Interviewer: The target is a type II toxin-antitoxin system RelE/ParE family toxin from Clostridia.

Its sequence is: MDELQIVYTTEAMQDILAISDYYFDKVGESAALRAVDALQNHIDKLMRFPRMGEEHPDEYLKALNFRKLVHDNHIVIYRVDTEKVIIERIVWASSNYPELFQQGTPAL

The starting binder, a nanobody numbered sequentially along its chain, is: EVQLVESGGGLVQPGRSLTLSCAASGFTFSKYSMGWYRQAPGKQRELVAAIRFSITLYADSVKGRFTISRDNAKNSIYLQMNSLRPEDTALYYCAAWGYNLPKDYWGQGTQVTVSS

Predicted starting complex, target first:
Amino acid sequence: MDELQIVYTTEAMQDILAISDYYFDKVGESAALRAVDALQNHIDKLMRFPRMGEEHPDEYLKALNFRKLVHDNHIVIYRVDTEKVIIERIVWASSNYPELFQQGTPAL
Amino acid sequence: EVQLVESGGGLVQPGRSLTLSCAASGFTFSKYSMGWYRQAPGKQRELVAAIRFSITLYADSVKGRFTISRDNAKNSIYLQMNSLRPEDTALYYCAAWGYNLPKDYWGQGTQVTVSS
Repeated sequence: MDELQIVYTTEAMQDILAISDYYFDKVGESAALRAVDALQNHIDKLMRFPRMGEEHPDEYLKALNFRKLVHDNHIVIYRVDTEKVIIERIVWASSNYPELFQQGTPAL
Repeated sequence: EVQLVESGGGLVQPGRSLTLSCAASGFTFSKYSMGWYRQAPGKQRELVAAIRFSITLYADSVKGRFTISRDNAKNSIYLQMNSLRPEDTALYYCAAWGYNLPKDYWGQGTQVTVSS
């Protein structure tokens, strides 16, 4: 079976933990655990369906081959390599997240 | 005063194991994200393993080899490092962060060297 490996960047792992903190503060531990589990299960589908997320509509992110997967109130920003799906960031859908990639990100 | 103190580093041969410990004082670990970062010379600091409640996260390079755990009674976290490789050579830092912390807290680091 041709399953790609899911790889989380340091930044993406930190984003998961920030999401956990948000749900813990607003609801509680059970909600935080369920939210992270649901998010990771959705991301894991990219192992077999790496193109299920759409090409990112922002021209800069699209030029970097970034795709987005919408999960509840969050957007998973990722790219597909030959053998890997690289999870770059996990951001709130309401945020100005494209700005995160334009600071210090190479044009290439 | 918040303090994080690492221990357990050393020089080991490839394929061997080490356990790192991090003891906290000045706050309770169980309310925050805790983890281990590492930095090799000339490289960026990277998150190796993190724990928040029962959520554990690992860098891809250490999955299946490293295990993070927490002992709330001792206000400590641990990193069990099995099947060590030369590329695991780095200064390992304990860190604490979270929504209600005013800043990230860092230990002084403990050196792990994996060499023949």

Designer: Every structure and outcome here is a computed prediction, not a measurement.

Interviewer: Does Y99F, in the binder's CDR3 loop, strengthen binding?

Designer: No, predicted binding gets weaker. The tyrosine rests against the target's D21 and D25, whereas the mutant has no reliable pose. Removing the hydroxyl may leave a rigid ring less suited to these acidic neighbours.

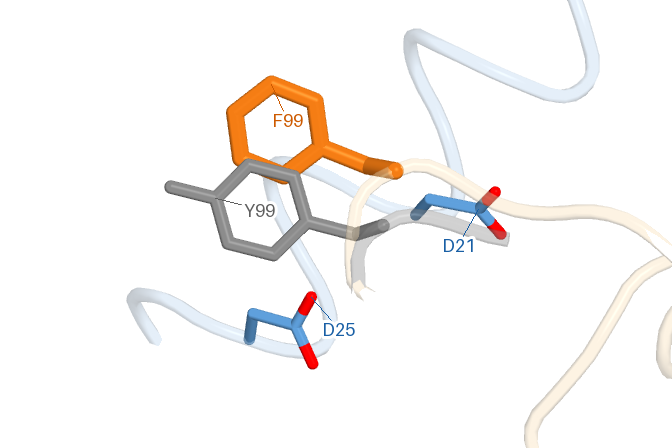
Y99F beside target D21 and D25, with the old side chain gray, the new one orange and target residues blue. In every panel, a dashed line is a polar contact in that particular model; the description keeps to bonds found in a majority of the models.

Interviewer: Is Y99M likely to gain or lose affinity?

Designer: Likely to gain. Methionine keeps the contacts with target D21 and D25 and adds Y22, perhaps because a flexible chain follows this surface better than a ring. This becomes the best design so far.

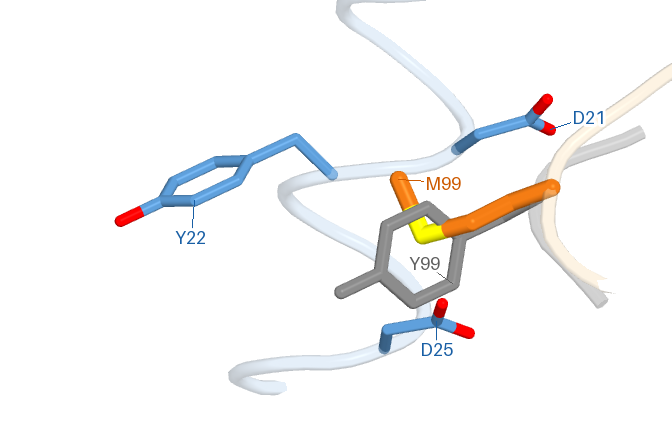
Y99M beside target D21, Y22 and D25.

Interviewer: Tell me whether adding S33W, in CDR1, gains or loses affinity.

Designer: It loses a great deal of predicted affinity. Serine only grazes target L17 and D21, and with tryptophan the binder cannot be placed confidently. A light contact need not mean there is room to fill.

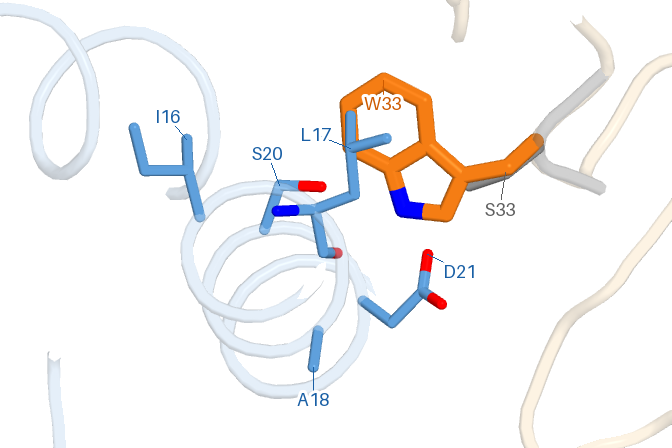
S33W laid onto the earlier design's pose, near target L17, S20 and D21.

Interviewer: Does R52Y, in CDR2, strengthen binding?

Designer: No, modelled binding gets much weaker. Arginine forms a salt bridge with target D21, which neutral tyrosine cannot replace. Losing that charge pair probably explains why no convincing complex emerges.

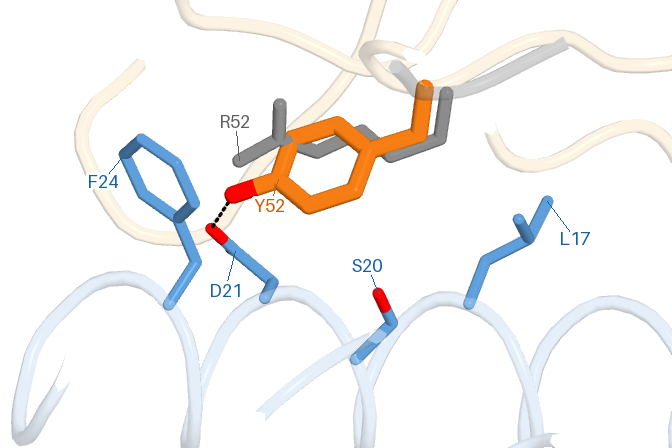
R52Y with target L17, S20, D21 and F24.

Interviewer: How do you assess F53I, next along the loop?

Designer: Likely to lose a lot of affinity. Phenylalanine lies against target F24 and E29, while isoleucine leaves the pose uncertain. A smaller, branched side chain may be unable to cover what the flat ring does.

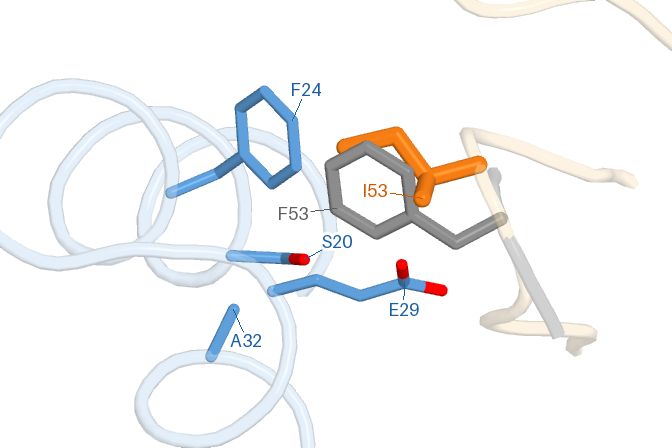
F53I with target S20, F24, E29 and A32.

Interviewer: Does the CDR2 mutant A50M gain or lose affinity?

Designer: It loses heavily in the prediction. Alanine just brushes target L17, and the mutant has no dependable pose. Methionine suits leucine chemically, so its size is the likelier problem.

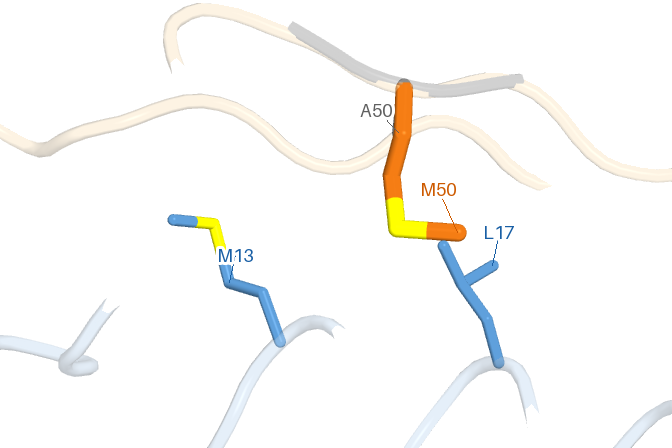
A50M laid onto the earlier design's pose, near target M13 and L17.

Interviewer: Does A50L strengthen binding?

Designer: No, binding is expected to be far weaker. Alanine's light touch on target L17 again gives way to an uncertain complex. Together, these substitutions suggest a space too tight for a large hydrophobic side chain.

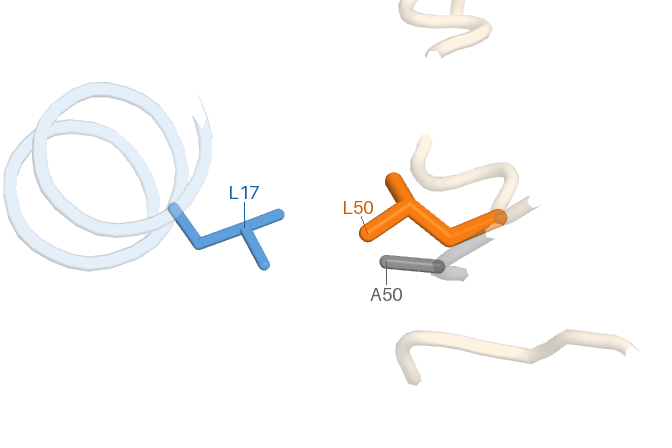
A50L beside target L17.

Interviewer: Assess the likely effect of S33D on affinity.

Designer: A large loss is likely. Aspartate puts a negative charge where serine sits near target L17 and D21, and no trustworthy pose results. Repulsion from D21 or the cost of burying a charge could be responsible.

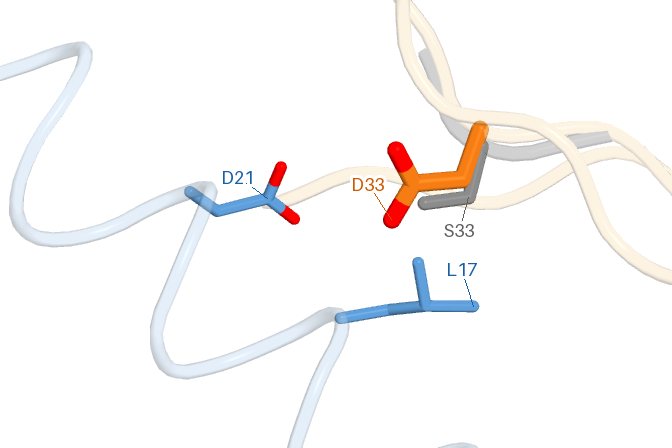
S33D laid onto the earlier design's pose, near target L17 and D21.

Interviewer: Tell me whether S33F gains or loses affinity.

Designer: Computed affinity falls sharply. Serine's marginal contacts with target L17 and D21 are exchanged for no clear binding arrangement. Phenylalanine is uncharged, so crowding is plausible, as with tryptophan.

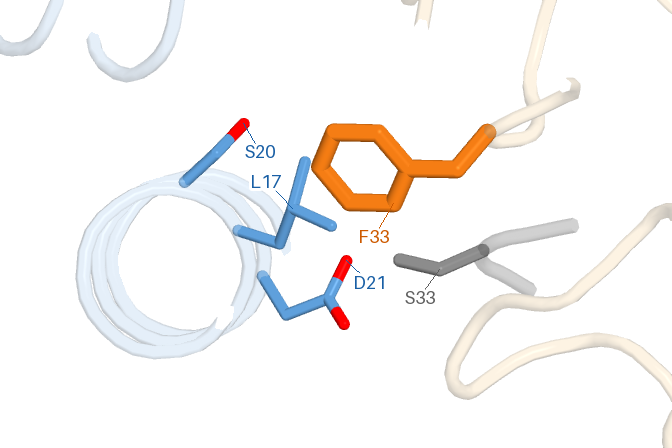
S33F with target L17, S20 and D21.

Interviewer: Does N100Y, in CDR3, strengthen binding?

Designer: Yes, it greatly strengthens predicted binding. Asparagine hardly reaches target D25, whereas tyrosine lies against it and forms a hydrogen bond. Its longer reach and broader surface probably help. The best design so far is now Y99M/N100Y.

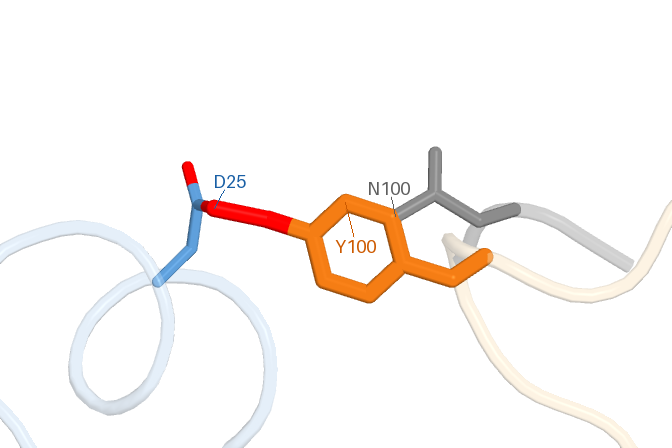
N100Y beside target D25.

Interviewer: From there, is Y100D likely to gain or lose affinity?

Designer: Likely to lose a great deal. The tyrosine that bonds to target D25 is gone, and the pose becomes unreliable. Aspartate is shorter and would presumably be repelled by this acidic patch.

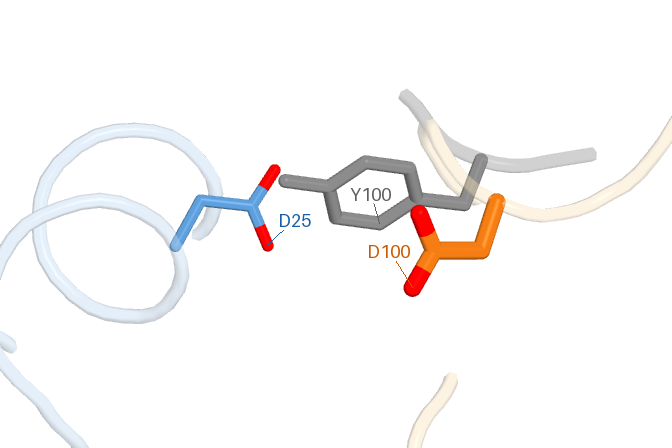
Y100D beside target D25.

Interviewer: Does M99F gain or lose affinity?

Designer: It is predicted to lose heavily. In the best design so far, M99 touches target D21 and D25, and its backbone hydrogen-bonds to D21. Phenylalanine yields no convincing complex, again suggesting that this ring fits poorly here.

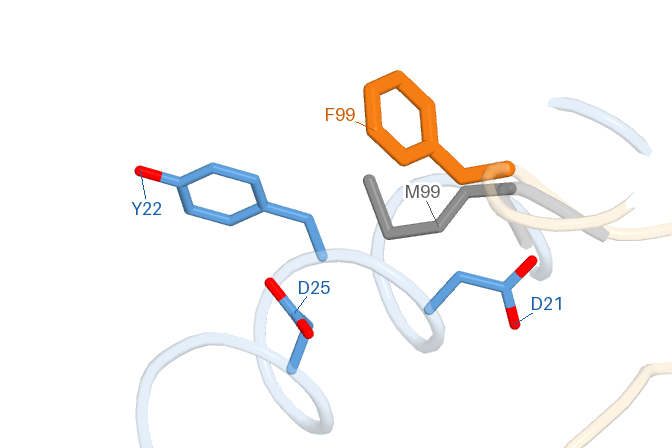
M99F with target D21, Y22 and D25.

Interviewer: Does S33F strengthen binding now that the binder carries Y100?

Designer: No, modelled binding is again much weaker. Serine now skims only target L17, and the mutant still cannot be placed reliably. The change in CDR3 apparently makes no room in CDR1.

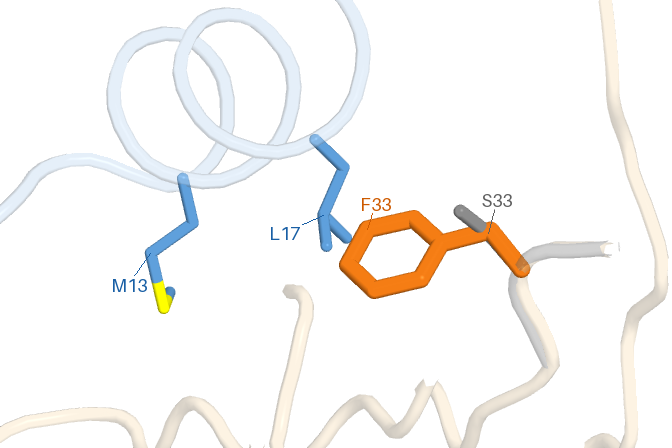
S33F laid onto the earlier design's pose, near target M13 and L17.

Interviewer: What is your assessment of F53Y?

Designer: Likely to lose much of its affinity. Phenylalanine sits against target F24 and E29, and merely adding a hydroxyl leaves the pose in doubt. The ring's tip may have no space or partner for a polar group.

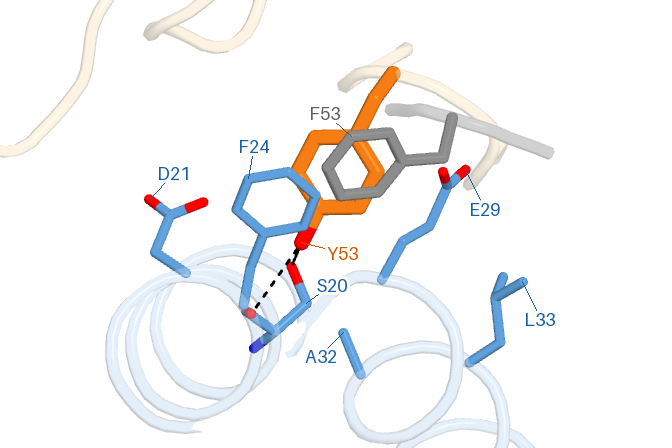
F53Y among target residues including F24, E29 and L33.

Interviewer: Tell me whether L57V, in CDR2, gains or loses affinity.

Designer: Predicted affinity drops steeply. Valine still meets target M13, I16 and L17, as leucine does. Elsewhere, however, binder R52 loses a hydrogen bond to target S20, binder W97 loses contact with target L17, and binder M99 loses its backbone bond to target D21. The shorter side chain may shift how the whole binder sits.

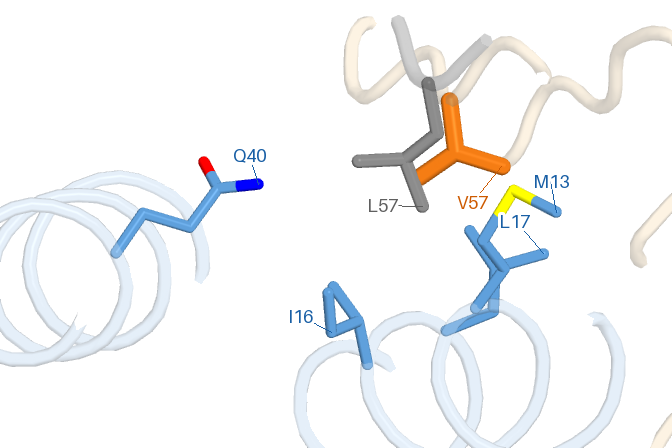
L57V with target M13, I16, L17 and Q40.

Interviewer: Does L57Y strengthen binding?

Designer: No, computed binding gets far weaker. Leucine nestles against target M13, I16 and L17, while tyrosine gives no credible pose. With valine also disfavoured, this hydrophobic patch seems selective for size and shape.

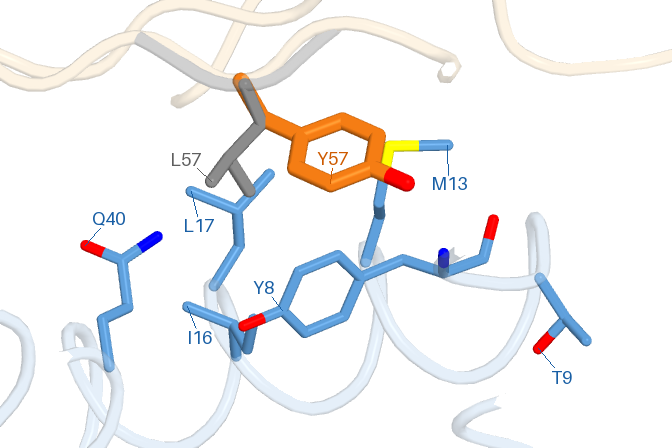
L57Y laid onto the earlier design's pose, near target M13, I16 and L17.

Interviewer: Is M99L likely to gain or lose affinity?

Designer: Likely to lose. Like methionine, leucine touches target D21 and D25 and makes the backbone hydrogen bond to D21, so the contacts do not explain the difference.

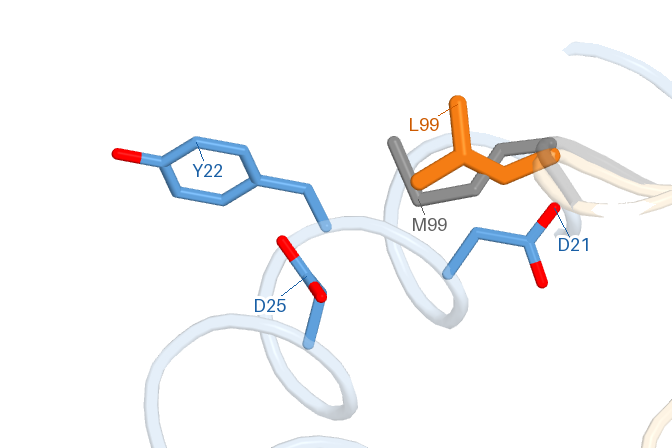
M99L with target D21, Y22 and D25.

Interviewer: Does L101Q, in CDR3, gain or lose affinity?

Designer: It gains predicted affinity. Neither residue touches the target consistently, but their neighbours change partners. Binder M99 gains target A18 and loses D25, while binder Y100 gains target D21 and Y22. Binder R52 gives up its hydrogen bond to target S20 and its packing against D21, though the salt bridge remains. Glutamine may act indirectly by letting the loop settle differently. It joins the best design so far.

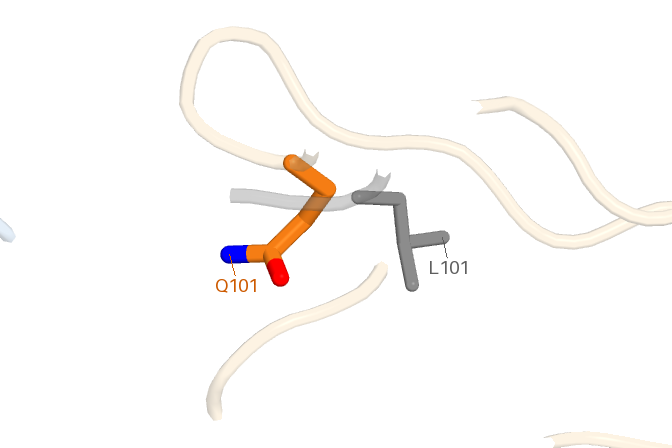
L101Q, with no target residue close enough to be drawn.

Interviewer: Does S54R, in CDR2, strengthen binding?

Designer: No, binding is expected to weaken. Serine scarcely meets target L33, and arginine makes fuller contact, so that alone does not explain the loss. Placing a charge beside a hydrophobic residue may cost more than the contact returns.

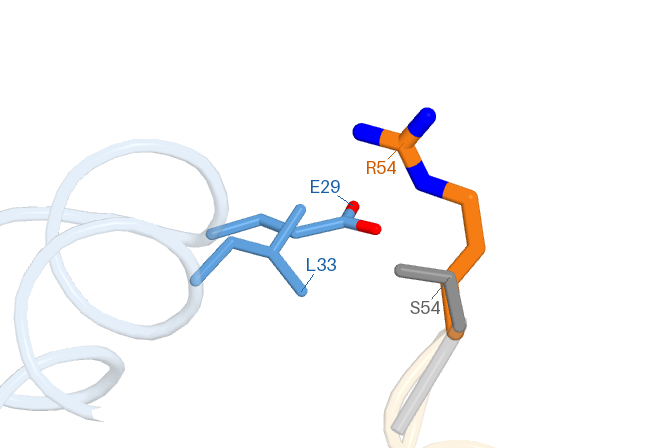
S54R beside target E29 and L33.

Interviewer: Which design is best overall?

Designer: Y99M/N100Y/L101Q, which is predicted to bind far better than the starting nanobody and has a confidently modelled interface.

Its sequence is: EVQLVESGGGLVQPGRSLTLSCAASGFTFSKYSMGWYRQAPGKQRELVAAIRFSITLYADSVKGRFTISRDNAKNSIYLQMNSLRPEDTALYYCAAWGMYQPKDYWGQGTQVTVSS

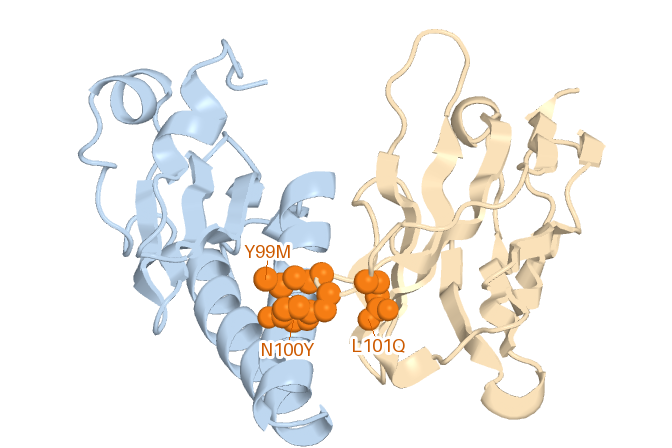
The whole final complex, with the target pale blue, the binder pale orange and the side chains that differ from the start as orange spheres.

Interviewer: What does this target want from a binder?

Designer: The predictions favour a closely fitted hydrophobic surface against the target's helices. Binder L57 covers target M13, I16 and L17, and binder F53 meets target F24, E29 and L33. Keep leucine and phenylalanine there, since even similar side chains fare much worse.

At the target's acidic patch, they favour arginine at binder position 52 for the salt bridge to D21, flexible methionine at 99 against target A18 and D21, and tyrosine at 100 across target D21, Y22 and D25. Polar glutamine is preferred to leucine at 101, apparently through its effect on the loop.

Other modelled contacts are untested by mutation. Binder I55 meets target L33 and V36, and binder W97 meets target L17. The binder's framework residues Y37, L47, D60 and K63 hydrogen-bond to target Q14, T10, Q5 and the I6 backbone, respectively.

Interviewer: And what should a binder avoid?

Designer: The predictions disfavour enlarging the binder's small S33 and A50, placing aspartate at 33 or 100 near the target's acids, and using phenylalanine or leucine at 99 or arginine at 54. A light contact can be worth extending, as at position 100, but at 33 and 50 a small side chain appears to be what lets the two surfaces meet.